The target is a KTSC domain-containing protein from Hymenobacter, possibly just one domain of it: MPYSLQTFQSIPFEQQVTVVWNEGKYIATRYEEEDTVGLYHMDGGFFVELYYDSYQNKMVERTNSFSDPEGLEDYTPYVKLNDLM

The starting binder is an antibody Fv, with VH and VL chains: VH: EVQLQESGPSLVKPSQTLSLTCSVTGDSISRYNWSWIRKFPGNKLEYMGYILDDRLKDYHPSLKSRISITRDTSKNQYYLQLNSVTTEDTATYYCARRFFKYWGQGTSVTVSS VL: DIVLTQSPATLSVTPGDSVSLSCRASQSVSTLVHWYQQKSHESPRLLIKYASELESGIPSRFSGSGSGTDFTLSINSVETEDFGMYFCQQDYLGEITFGGGTKLEIK

A model of the two together, with the target as the first chain:
């Protein structure tokens, strides 16, 4: 069963990271200050950002998950919303 | 359907560089996490590393000094280079897509004089 | 490194027997353990993900359980096609390691 956004947000951080790496479809990367941010589309119809610390062995330090297309604003040149829906 | 196929030499001399290619069909390599895994004589599996994109990749600590994983999205291929090989690098090498649901058939590499 | 220890190393059974294979982690890995089967001359095949979730297309005689450090793969009524190697694997926070394997062979 694919995770819903609600179920995904309820699991521990460590499991969120593993689930995204194993099951997410990578879309794009952006850079935010000291972080590299990877954007993934999940089968349950939502998006997850993995924030990597670019200076410390590419460890994921936090996640951000959302279903609202406004969260894709920083990725506009790389993402066609119809292709993701 | 996603398919992976390893290619490269089956025999490499000690101190040389082992170079392998994984050719992927059925999906774009730009969309997933792609890995190299090897199986030693005696059935021990070792995860070697992954590449997500040119700047998001990492390697097993024991291999970091001599391994490189790269990709060519235009050919839908990714690559393993392992420098300074010894007989201890004799193994079957697999390319695989994480979650390790999709694997290549494996390519046997012997390191011998 | 997180070490996964599988036991027994070899398990000899008759088709129809039910078996359990053990995987123990050197530290807690939550439920982030996955199980693979590898037959001679084949690539590994994913059986169980996240300790207990049966992968699509895998027979229901396979099941998994555990969390933390102790994990079990169970096969109810072993069939002849089930003989081969079984590996556990963990991926807690990006570290990936495999267990040493259990060989399931015909008695």
């Amino acid at each position: 069963m694919p995770y819903s956004l609600q179920t995904f947000q309820s699991i521990p951080f460590e499991q969120q990271v593993t689930v995204v790496w194993n099951e997410g479809k990578y879309i794009a990367t952006r850079y935010e200050e000291e972080d590299t941010v990877g954007l993934y589309h999940m089968d349950g119809g939502f998006f997850v950002e993995l924030y990597y610390d670019s200076y410390q062995n590419k460890m994921v330090e936090r996640t951000n998950s959302f279903s609202d297309p406004e969260g894709l604003e920083d990725y506009t040149p790389y993402v066609k919303l119809n292709d993701l829906m | 359907e996603v398919q992976l196929q390893e290619s490269g030499p089956s025999l490499v001399k000690p101190s040389q560089t082992l170079s392998l290619t994984c050719s992927v069909t059925g999906d774009s390599i730009s969309r997933y996490n792609w890995s190299w895994i090897r199986k030693f004589p005696g059935n021990k599996l070792e995860y070697m590393g992954y590449i997500l994109d040119d700047r998001l990749k990492d390697y097993h600590p024991s291999l970091k000094s001599r391994i490189s994983i790269t990709r060519d999205t235009s050919k839908n291929q990714y690559y393993l280079q392992l420098n300074s090989v010894t007989t201890e690098d004799t193994a079957t090498y697999y390319c695989a897509r994480r979650f390790f649901k999709y694997w290549g058939q494996g390519t046997s590499v012997t390191v011998s004089s | 490194d997180i070490v996964l220890t599988q036991s027994p190393a070899t398990l000899s059974v008759t088709p129809g027997d039910s078996v359990s294979l053990s995987c123990r982690a050197s530290q807690s890995v939550s439920t982030l353990v996955h199980w693979y089967q590898q037959k001679s001359h084949e690539s590994p095949r994913l059986l169980i993900k996240y300790a207990s979730e049966l992968e699509s297309g895998i027979p229901s005689r396979f099941s998994g359980s555990g969390s933390g450090t102790d994990f079990t793969l169970s096969i109810n009524s072993v069939e002849t096609e089930d003989f081969g190697m079984y590996f556990c694997q963990q991926d807690y926070l990006g570290e990936i390691t495999f267990g040493g394997g259990t060989k399931l062979e015909i008695k």

Numbering runs sequentially along each chain. Binder residues are marked VH or VL, and all others belong to the target. Every structure and binding change here is a computational prediction, and none is an experimental observation.

The site centres on a helix running through Glu14, Gln15, Thr18, Trp21, Asn22 and Glu23, beside a sheet bearing Lys25, Tyr26, Tyr40 and Tyr52. At the start, the VL loops and CDR-H3 cover the helix, while CDR-H1 and CDR-H2 face the sheet. Each variant is compared with the current lead, initially this starting design.

The first variant combines VH Leu52 to Phe with VL Gly94 to Leu. The leucine, in CDR-H2, rests against Tyr26 and Tyr40, and the glycine, in CDR-L3, only grazes Trp21. Predicted binding deteriorates, so both swaps are dropped. Both new side chains reach Trp21, but VH Arg31 loses a hydrogen bond to the Tyr26 backbone, and VH Arg98 trades its bond with Asn22 for one to that residue's backbone. The added bulk may disturb these polar contacts.

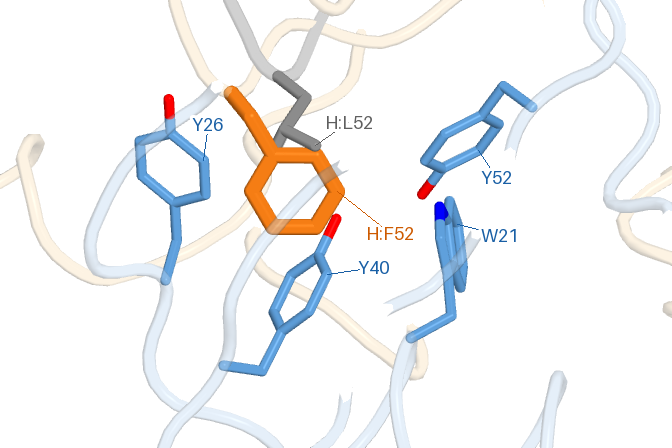
VH Leu52 to Phe near Trp21, Tyr26, Tyr40 and Tyr52, with the old side chain gray, the new one orange and target residues blue. Dashes in these pictures mark polar contacts in a single prediction; the text goes by what most predictions agree on, which may be fewer bonds.

VH Leu52 to Met comes with VH Arg55 to Gly, replacing a CDR-H2 arginine that lies against Tyr31 and hydrogen-bonds to it. In this variant the modelled bond with the target is stronger, and it becomes the current lead. The pose shifts: the methionine meets Lys58, the glycine makes no lasting contact, and VH Asn33 bonds to the Trp21 backbone. A flexible side chain and a more pliable loop may together allow a better fit.

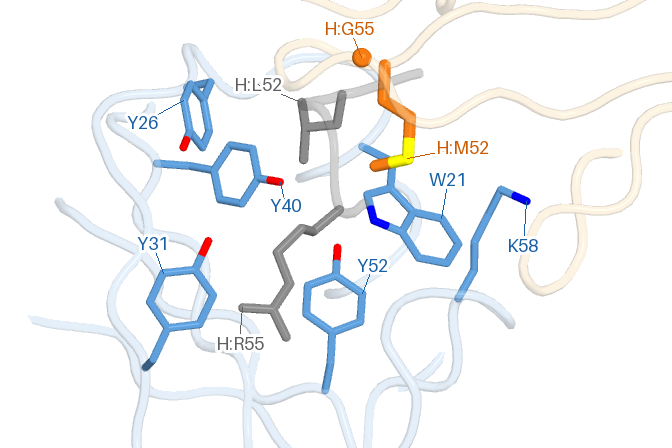
VH Leu52 to Met and VH Arg55 to Gly, with Trp21, Tyr26, Tyr31, Tyr40, Tyr52 and Lys58.

VL Leu32 to Thr and VL Leu93 to Phe change the side facing the helix. The former leucine, in CDR-L1, covers Glu14, Gln15 and Thr18, and the latter touches Glu14. Predicted affinity falls sharply. The phenylalanine reaches Phe13, Glu14 and Val17, but the threonine keeps only Thr18, and VL Tyr50 leaves Gln15. Thinner cover around Gln15 is a plausible cause.

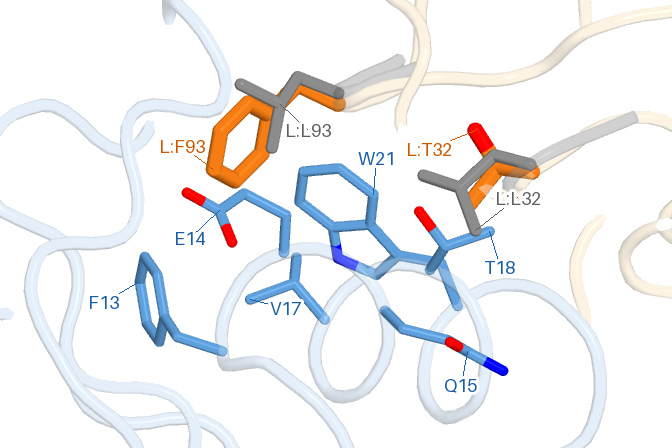
VL Leu93 to Phe and VL Leu32 to Thr beside Phe13, Glu14, Gln15, Val17, Thr18 and Trp21.

VH Asp54 to Asn and VL Thr31 to Leu each replace a hydrogen-bonding residue: the CDR-H2 aspartate bonds to and leans on Tyr55, and the CDR-L1 threonine bonds to Gln15. Computed binding worsens. The asparagine finds no stable partner, and the leucine, lacking a hydroxyl, merely brushes Gln15. Either loss could be responsible.

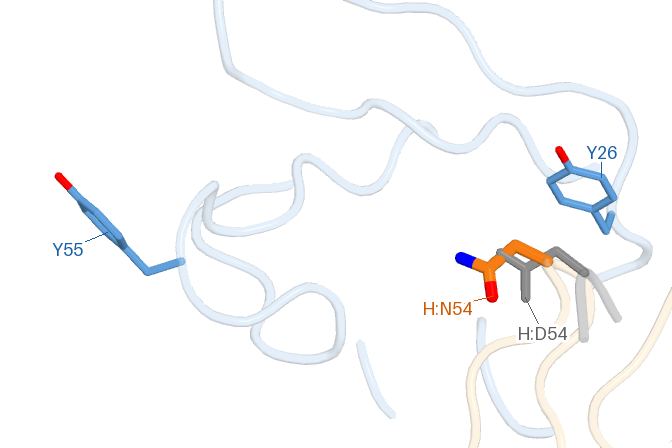
VH Asp54 to Asn, with Tyr26 and Tyr55.

Next come VH Arg31 to Val and VH Phe99 to His. The CDR-H1 arginine lies along Lys25 and bonds to the Tyr26 backbone, while the CDR-H3 phenylalanine touches Asn22. Predicted binding remains comparable, and the lead is unchanged. Histidine still meets Asn22, and valine keeps both the Lys25 contact and the main-chain pairing with Tyr26. That pairing needs no particular side chain, which may explain the tolerance.

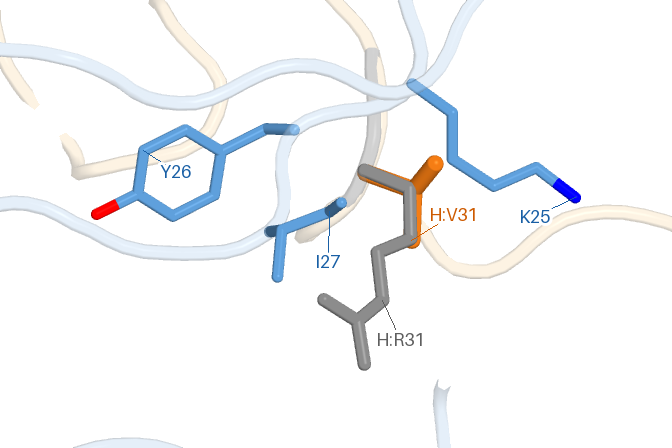
VH Arg31 to Val beside Lys25, Tyr26 and Ile27.

VH Asp53 to Ser and VH Asp54 to Ser remove neighbouring CDR-H2 charges that sit against Tyr26 and Tyr55, respectively. The modelled bond with the target is weaker than the current lead's. VH Ser53 still touches Tyr26, but VH Ser54 and VH Leu56 both let go of Tyr55. As with asparagine, a neutral residue at VH 54 seems less able to hold this edge.

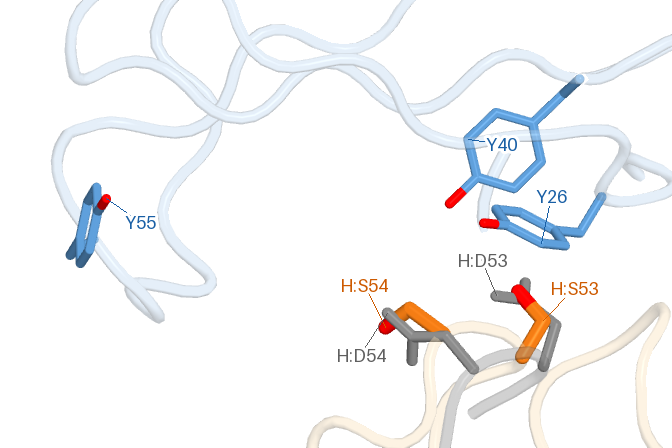
VH Asp53 to Ser and VH Asp54 to Ser, with Tyr26, Tyr40 and Tyr55.

VH Asp54 to Tyr changes the same partner of Tyr55, alongside VL Tyr50 to Ser. This CDR-L2 tyrosine lies across Gln15 and Val19 and hydrogen-bonds to Asn22 and Glu23. Predicted affinity drops steeply, and the complex is too uncertain for its contacts to be read. Serine is probably too short to replace a ring that both covers the helix and carries a hydroxyl to its end, though the VH swap may contribute.

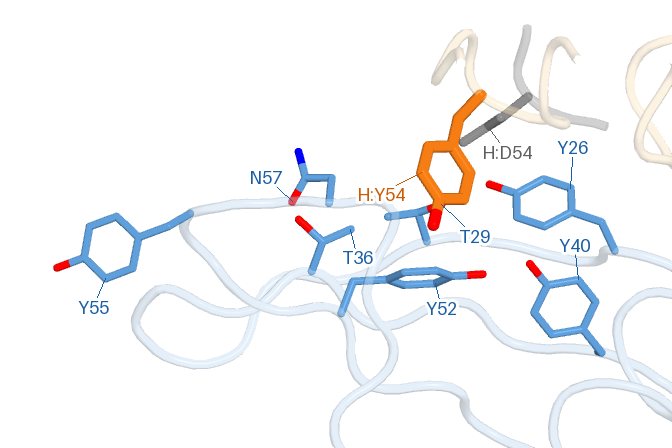
VH Asp54 to Tyr near Tyr26, Thr29, Thr36, Tyr40, Tyr52, Tyr55 and Asn57.

Staying in CDR-H2, VH Asp53 to Pro replaces the contact with Tyr26, and VH Leu56 to Arg replaces a side chain resting on Tyr55 and Gln56. Computed binding holds, and neither swap is kept. Proline stays against Tyr26, while arginine turns to Tyr52 and Asn57. VH Asp54 loses Tyr55 here without evident cost, so the arginine's new contacts may compensate.

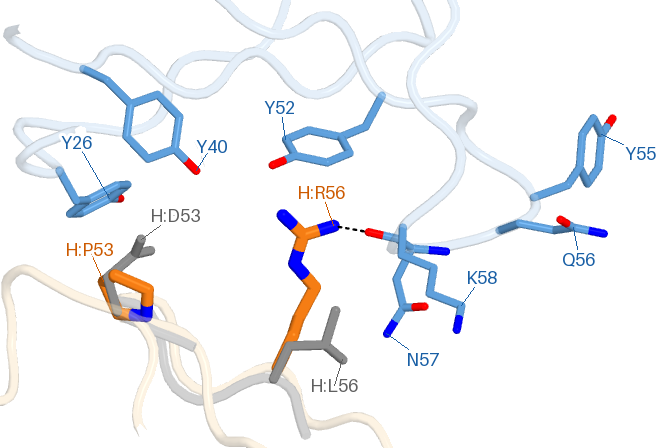
VH Leu56 to Arg and VH Asp53 to Pro, with Tyr26, Tyr40, Tyr52, Tyr55, Gln56, Asn57 and Lys58.

VH Arg98 to Ile is paired with VL Thr31 to Ala. The CDR-H3 arginine lies against Trp21 and Asn22 and hydrogen-bonds to the latter, while the threonine bonds to Gln15. Predicted binding deteriorates. Isoleucine touches only Asn22, and alanine hardly reaches Gln15. Neither side chain can hydrogen-bond, which likely suits these two target amides poorly.

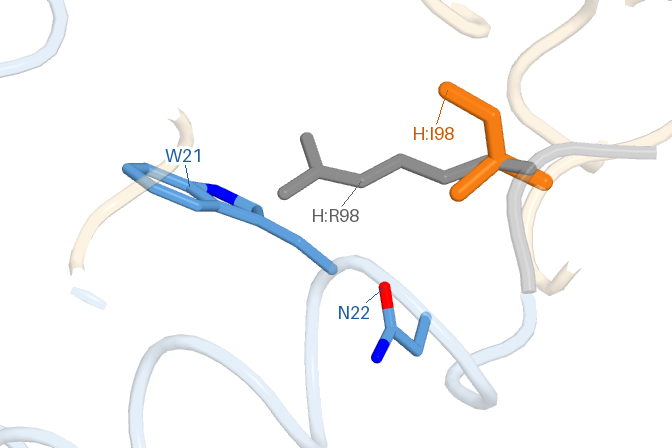
VH Arg98 to Ile beside Trp21 and Asn22.

VH Asn33 to Thr alters the CDR-H1 residue bonded to the Trp21 backbone, and VH Phe99 to Leu alters a neighbour of Asn22. The modelled bond with the target is about as strong as before, so the lead stays. Threonine only skims Trp21, but leucine keeps the Asn22 contact and adds a main-chain hydrogen bond there. The gain may offset the loss.

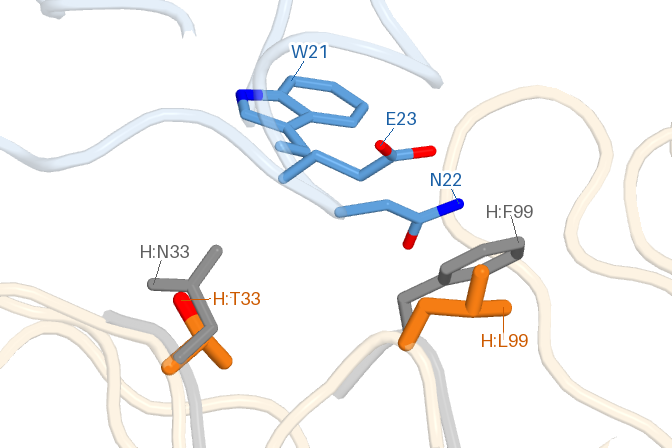
VH Phe99 to Leu and VH Asn33 to Thr, with Trp21, Asn22 and Glu23.

VH Tyr50 to Ser removes a CDR-H2 ring touching Lys58, and VH Arg98 to Lys again replaces the partner of Trp21 and Asn22. Predicted affinity falls. Serine makes no lasting contact, the new lysine sits near the like-charged Lys58, and VH Arg31 loses its bonds to Tyr26. Positive charge alone seems insufficient at VH 98, where arginine's flat, hydrogen-bonding end may matter.

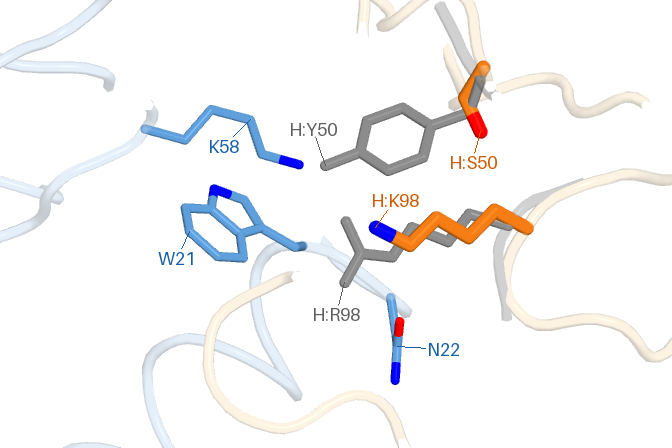
VH Arg98 to Lys and VH Tyr50 to Ser near Trp21, Asn22 and Lys58.

VH Asn33 to Ser and VL Tyr50 to Ala shorten, respectively, the link to the Trp21 backbone and the ring spanning Gln15, Val19, Asn22 and Glu23. Computed binding worsens greatly, and no reliable placement of the binder emerges. Since threonine was tolerated at VH 33, and the earlier loss of VL Tyr50 accompanied a similar collapse, suspicion falls on the missing ring.

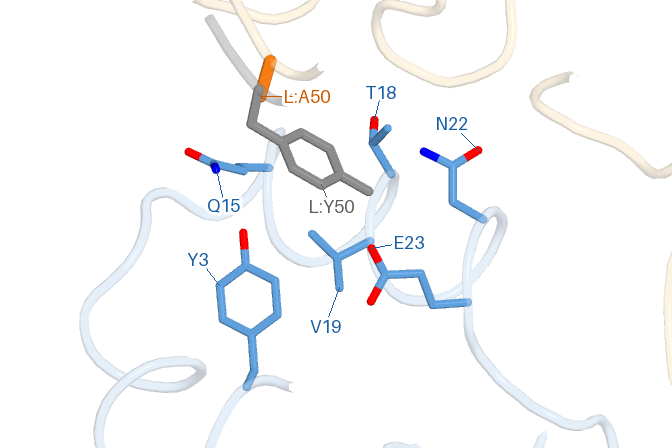
VL Tyr50 to Ala, with Tyr3, Gln15, Thr18, Val19, Asn22 and Glu23.

VH Met52 to Trp enlarges the residue touching Lys58, while VH Phe100 to Tyr changes a CDR-H3 residue with no regular target contact. Predicted binding improves, and both swaps enter the current lead. Tryptophan spans Trp21 and Lys58, VH Asp54 gains a salt bridge to Lys58, and VH Tyr100 stays clear of the target. The broad indole probably fits well between a ring and a lysine chain, although an indirect effect of the tyrosine remains possible.

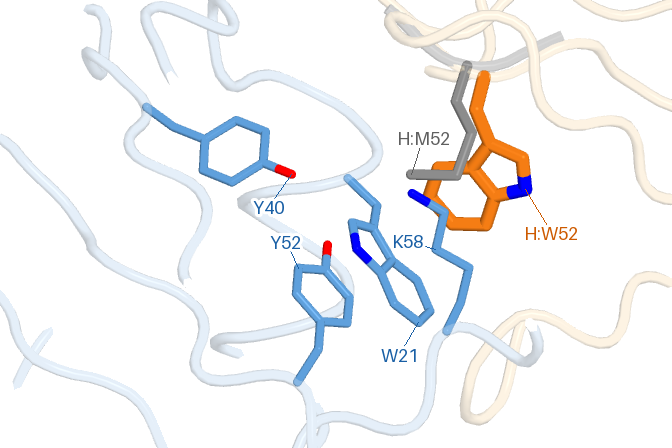
VH Met52 to Trp among Trp21, Tyr40, Tyr52 and Lys58.

VL Lys49 to Arg changes a framework residue salt-bridged to Glu23, and VL Tyr92 to Trp changes a CDR-L3 ring lying on Glu14. The modelled bond with the target matches the current lead's, and neither swap is adopted. Arginine keeps the salt bridge and adds a bond to the Met1 backbone, while tryptophan still meets Glu14. Both presumably do much the same job as before.

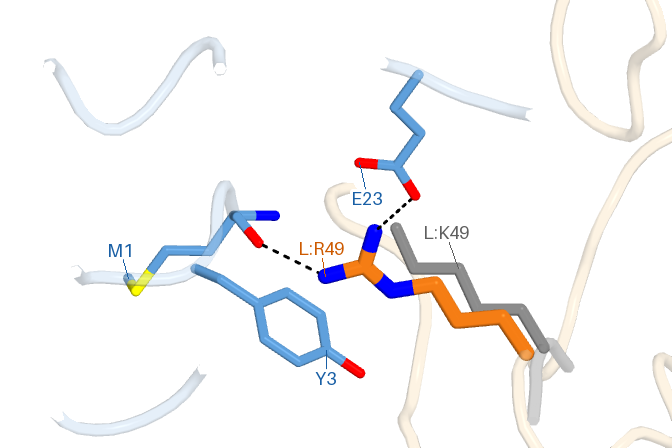
VL Lys49 to Arg, with Met1, Tyr3 and Glu23.

VH Trp52 to Glu replaces the indole between Trp21 and Lys58, and VL Asp91 to His replaces a CDR-L3 residue hydrogen-bonded to Asn22. Predicted affinity plunges, leaving no trustworthy arrangement of the complex. Glutamate might pair with Lys58 but offers Trp21 little nonpolar surface, and histidine may crowd Asn22. The two effects cannot be separated.

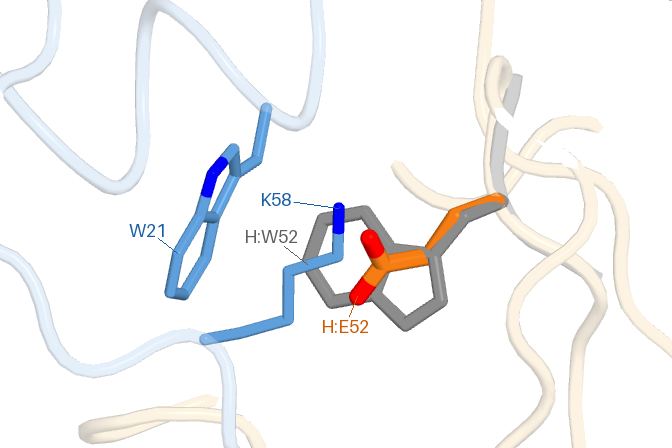
VH Trp52 to Glu, laid onto the earlier design's pose, with Trp21 and Lys58.

VH Leu56 to Ile and VL Tyr92 to Lys alter residues touching Tyr55 and Glu14, respectively. Computed binding holds, leaving the lead in place. Isoleucine extends to Gln56 and Lys58, whereas the new lysine scarcely meets Glu14 despite their opposite charges. Both positions appear permissive, and a nearby charge does not guarantee a salt bridge.

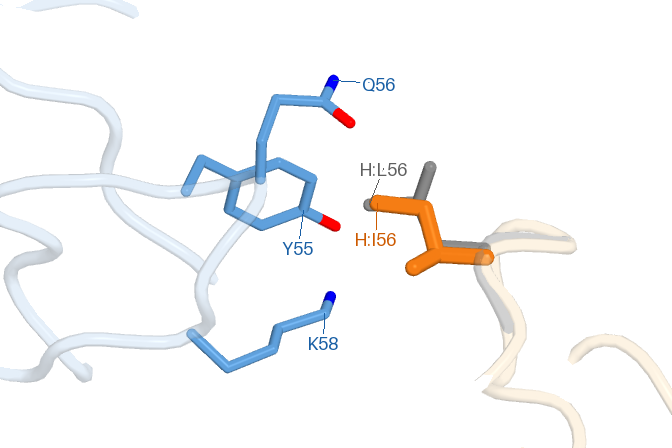
VH Leu56 to Ile beside Tyr55, Gln56 and Lys58.

VH Asn33 to Arg lengthens the residue bonded to the Trp21 backbone, and VH Phe99 to Gly removes a ring now touching Asn22 and Glu23. Predicted binding improves, making this the current lead. Arginine lies against Trp21 and bonds to the backbones of Val20, Trp21 and Gly24, while glycine makes only a glancing contact with Asn22. Helices expose carbonyl oxygens at their C-terminal ends, so the arginine likely caps this one, perhaps helped by room the glycine frees.

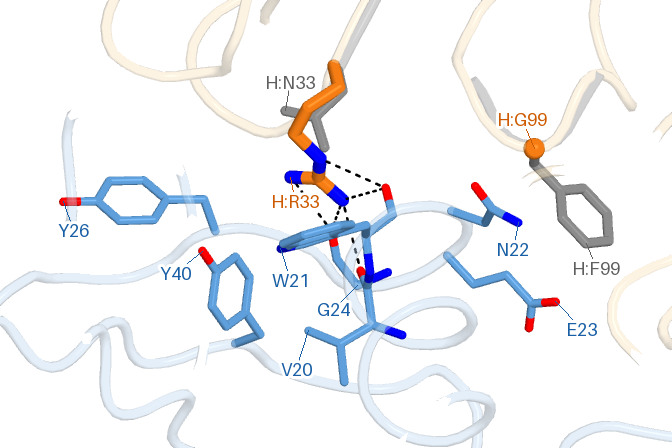
VH Asn33 to Arg and VH Phe99 to Gly, with Val20, Trp21, Asn22, Glu23, Gly24, Tyr26 and Tyr40.

VH Tyr32 to Phe changes a CDR-H1 ring resting on Gly24 and Lys25, and VL Leu32 to Ile reshapes the cover over Glu14, Gln15 and Thr18. The modelled bond with the target is about as strong as the current lead's, so neither is retained. Phenylalanine keeps the same contacts, suggesting the hydroxyl is dispensable. Isoleucine loses Glu14 but, unlike threonine earlier, still covers Gln15.

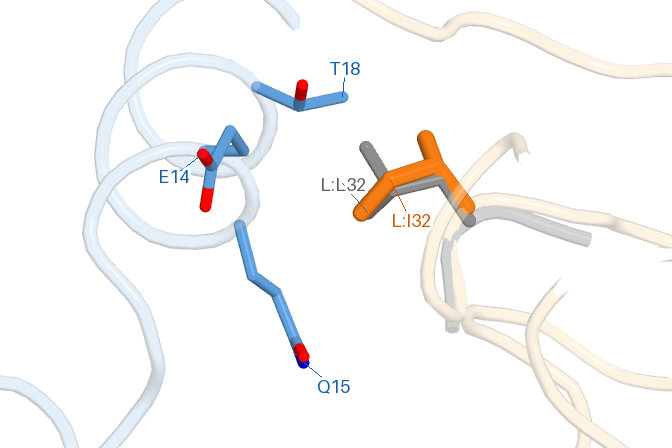
VL Leu32 to Ile beside Glu14, Gln15 and Thr18.

The best design overall carries VH Asn33 to Arg, VH Leu52 to Trp, VH Arg55 to Gly, VH Phe99 to Gly and VH Phe100 to Tyr, with VL unchanged. It is predicted to bind far better than the start, through a confidently modelled interface: VH: EVQLQESGPSLVKPSQTLSLTCSVTGDSISRYRWSWIRKFPGNKLEYMGYIWDDGLKDYHPSLKSRISITRDTSKNQYYLQLNSVTTEDTATYYCARRGYKYWGQGTSVTVSS VL: DIVLTQSPATLSVTPGDSVSLSCRASQSVSTLVHWYQQKSHESPRLLIKYASELESGIPSRFSGSGSGTDFTLSINSVETEDFGMYFCQQDYLGEITFGGGTKLEIK

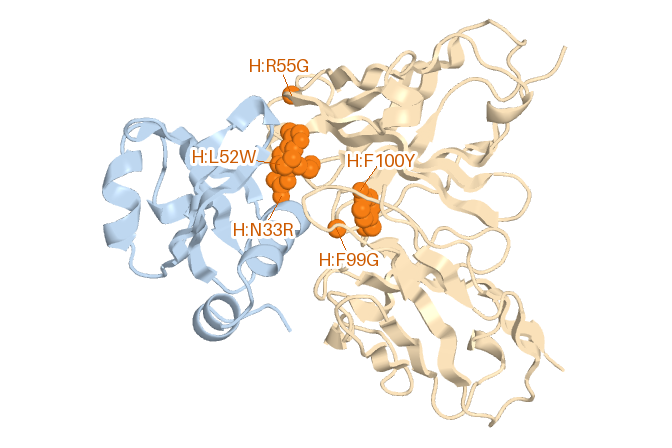
The whole final complex, with the target pale blue, the binder pale orange and side chains that differ from the start as orange spheres.

Because every swap came in a pair, individual roles remain inferences. The predictions favor a binder that surrounds the helix end at Trp21 and Asn22, with arginine at VH 33 for the backbone carbonyls, arginine at VH 98 and aspartate at VL 91 for Asn22, and tryptophan at VH 52 between Trp21 and Lys58. Along the helix, they favor tyrosine at VL 50, leucine or isoleucine at VL 32, threonine at VL 31 for Gln15, and a positive charge at VL 49 for Glu23. Toward the sheet, they favor main-chain pairing of VH 31 with Tyr26, and aspartate at VH 54 for Tyr55 and Lys58, followed by glycine at VH 55.

VH 31, 53, 56 and 99 and VL 92 tolerate varied side chains. The changes to avoid are those that accompany the largest predicted losses: shrinking VL Tyr50, combining a small polar residue at VL 32 with a bulky one at VL 93, and putting an acid at VH 52 while replacing VL Asp91.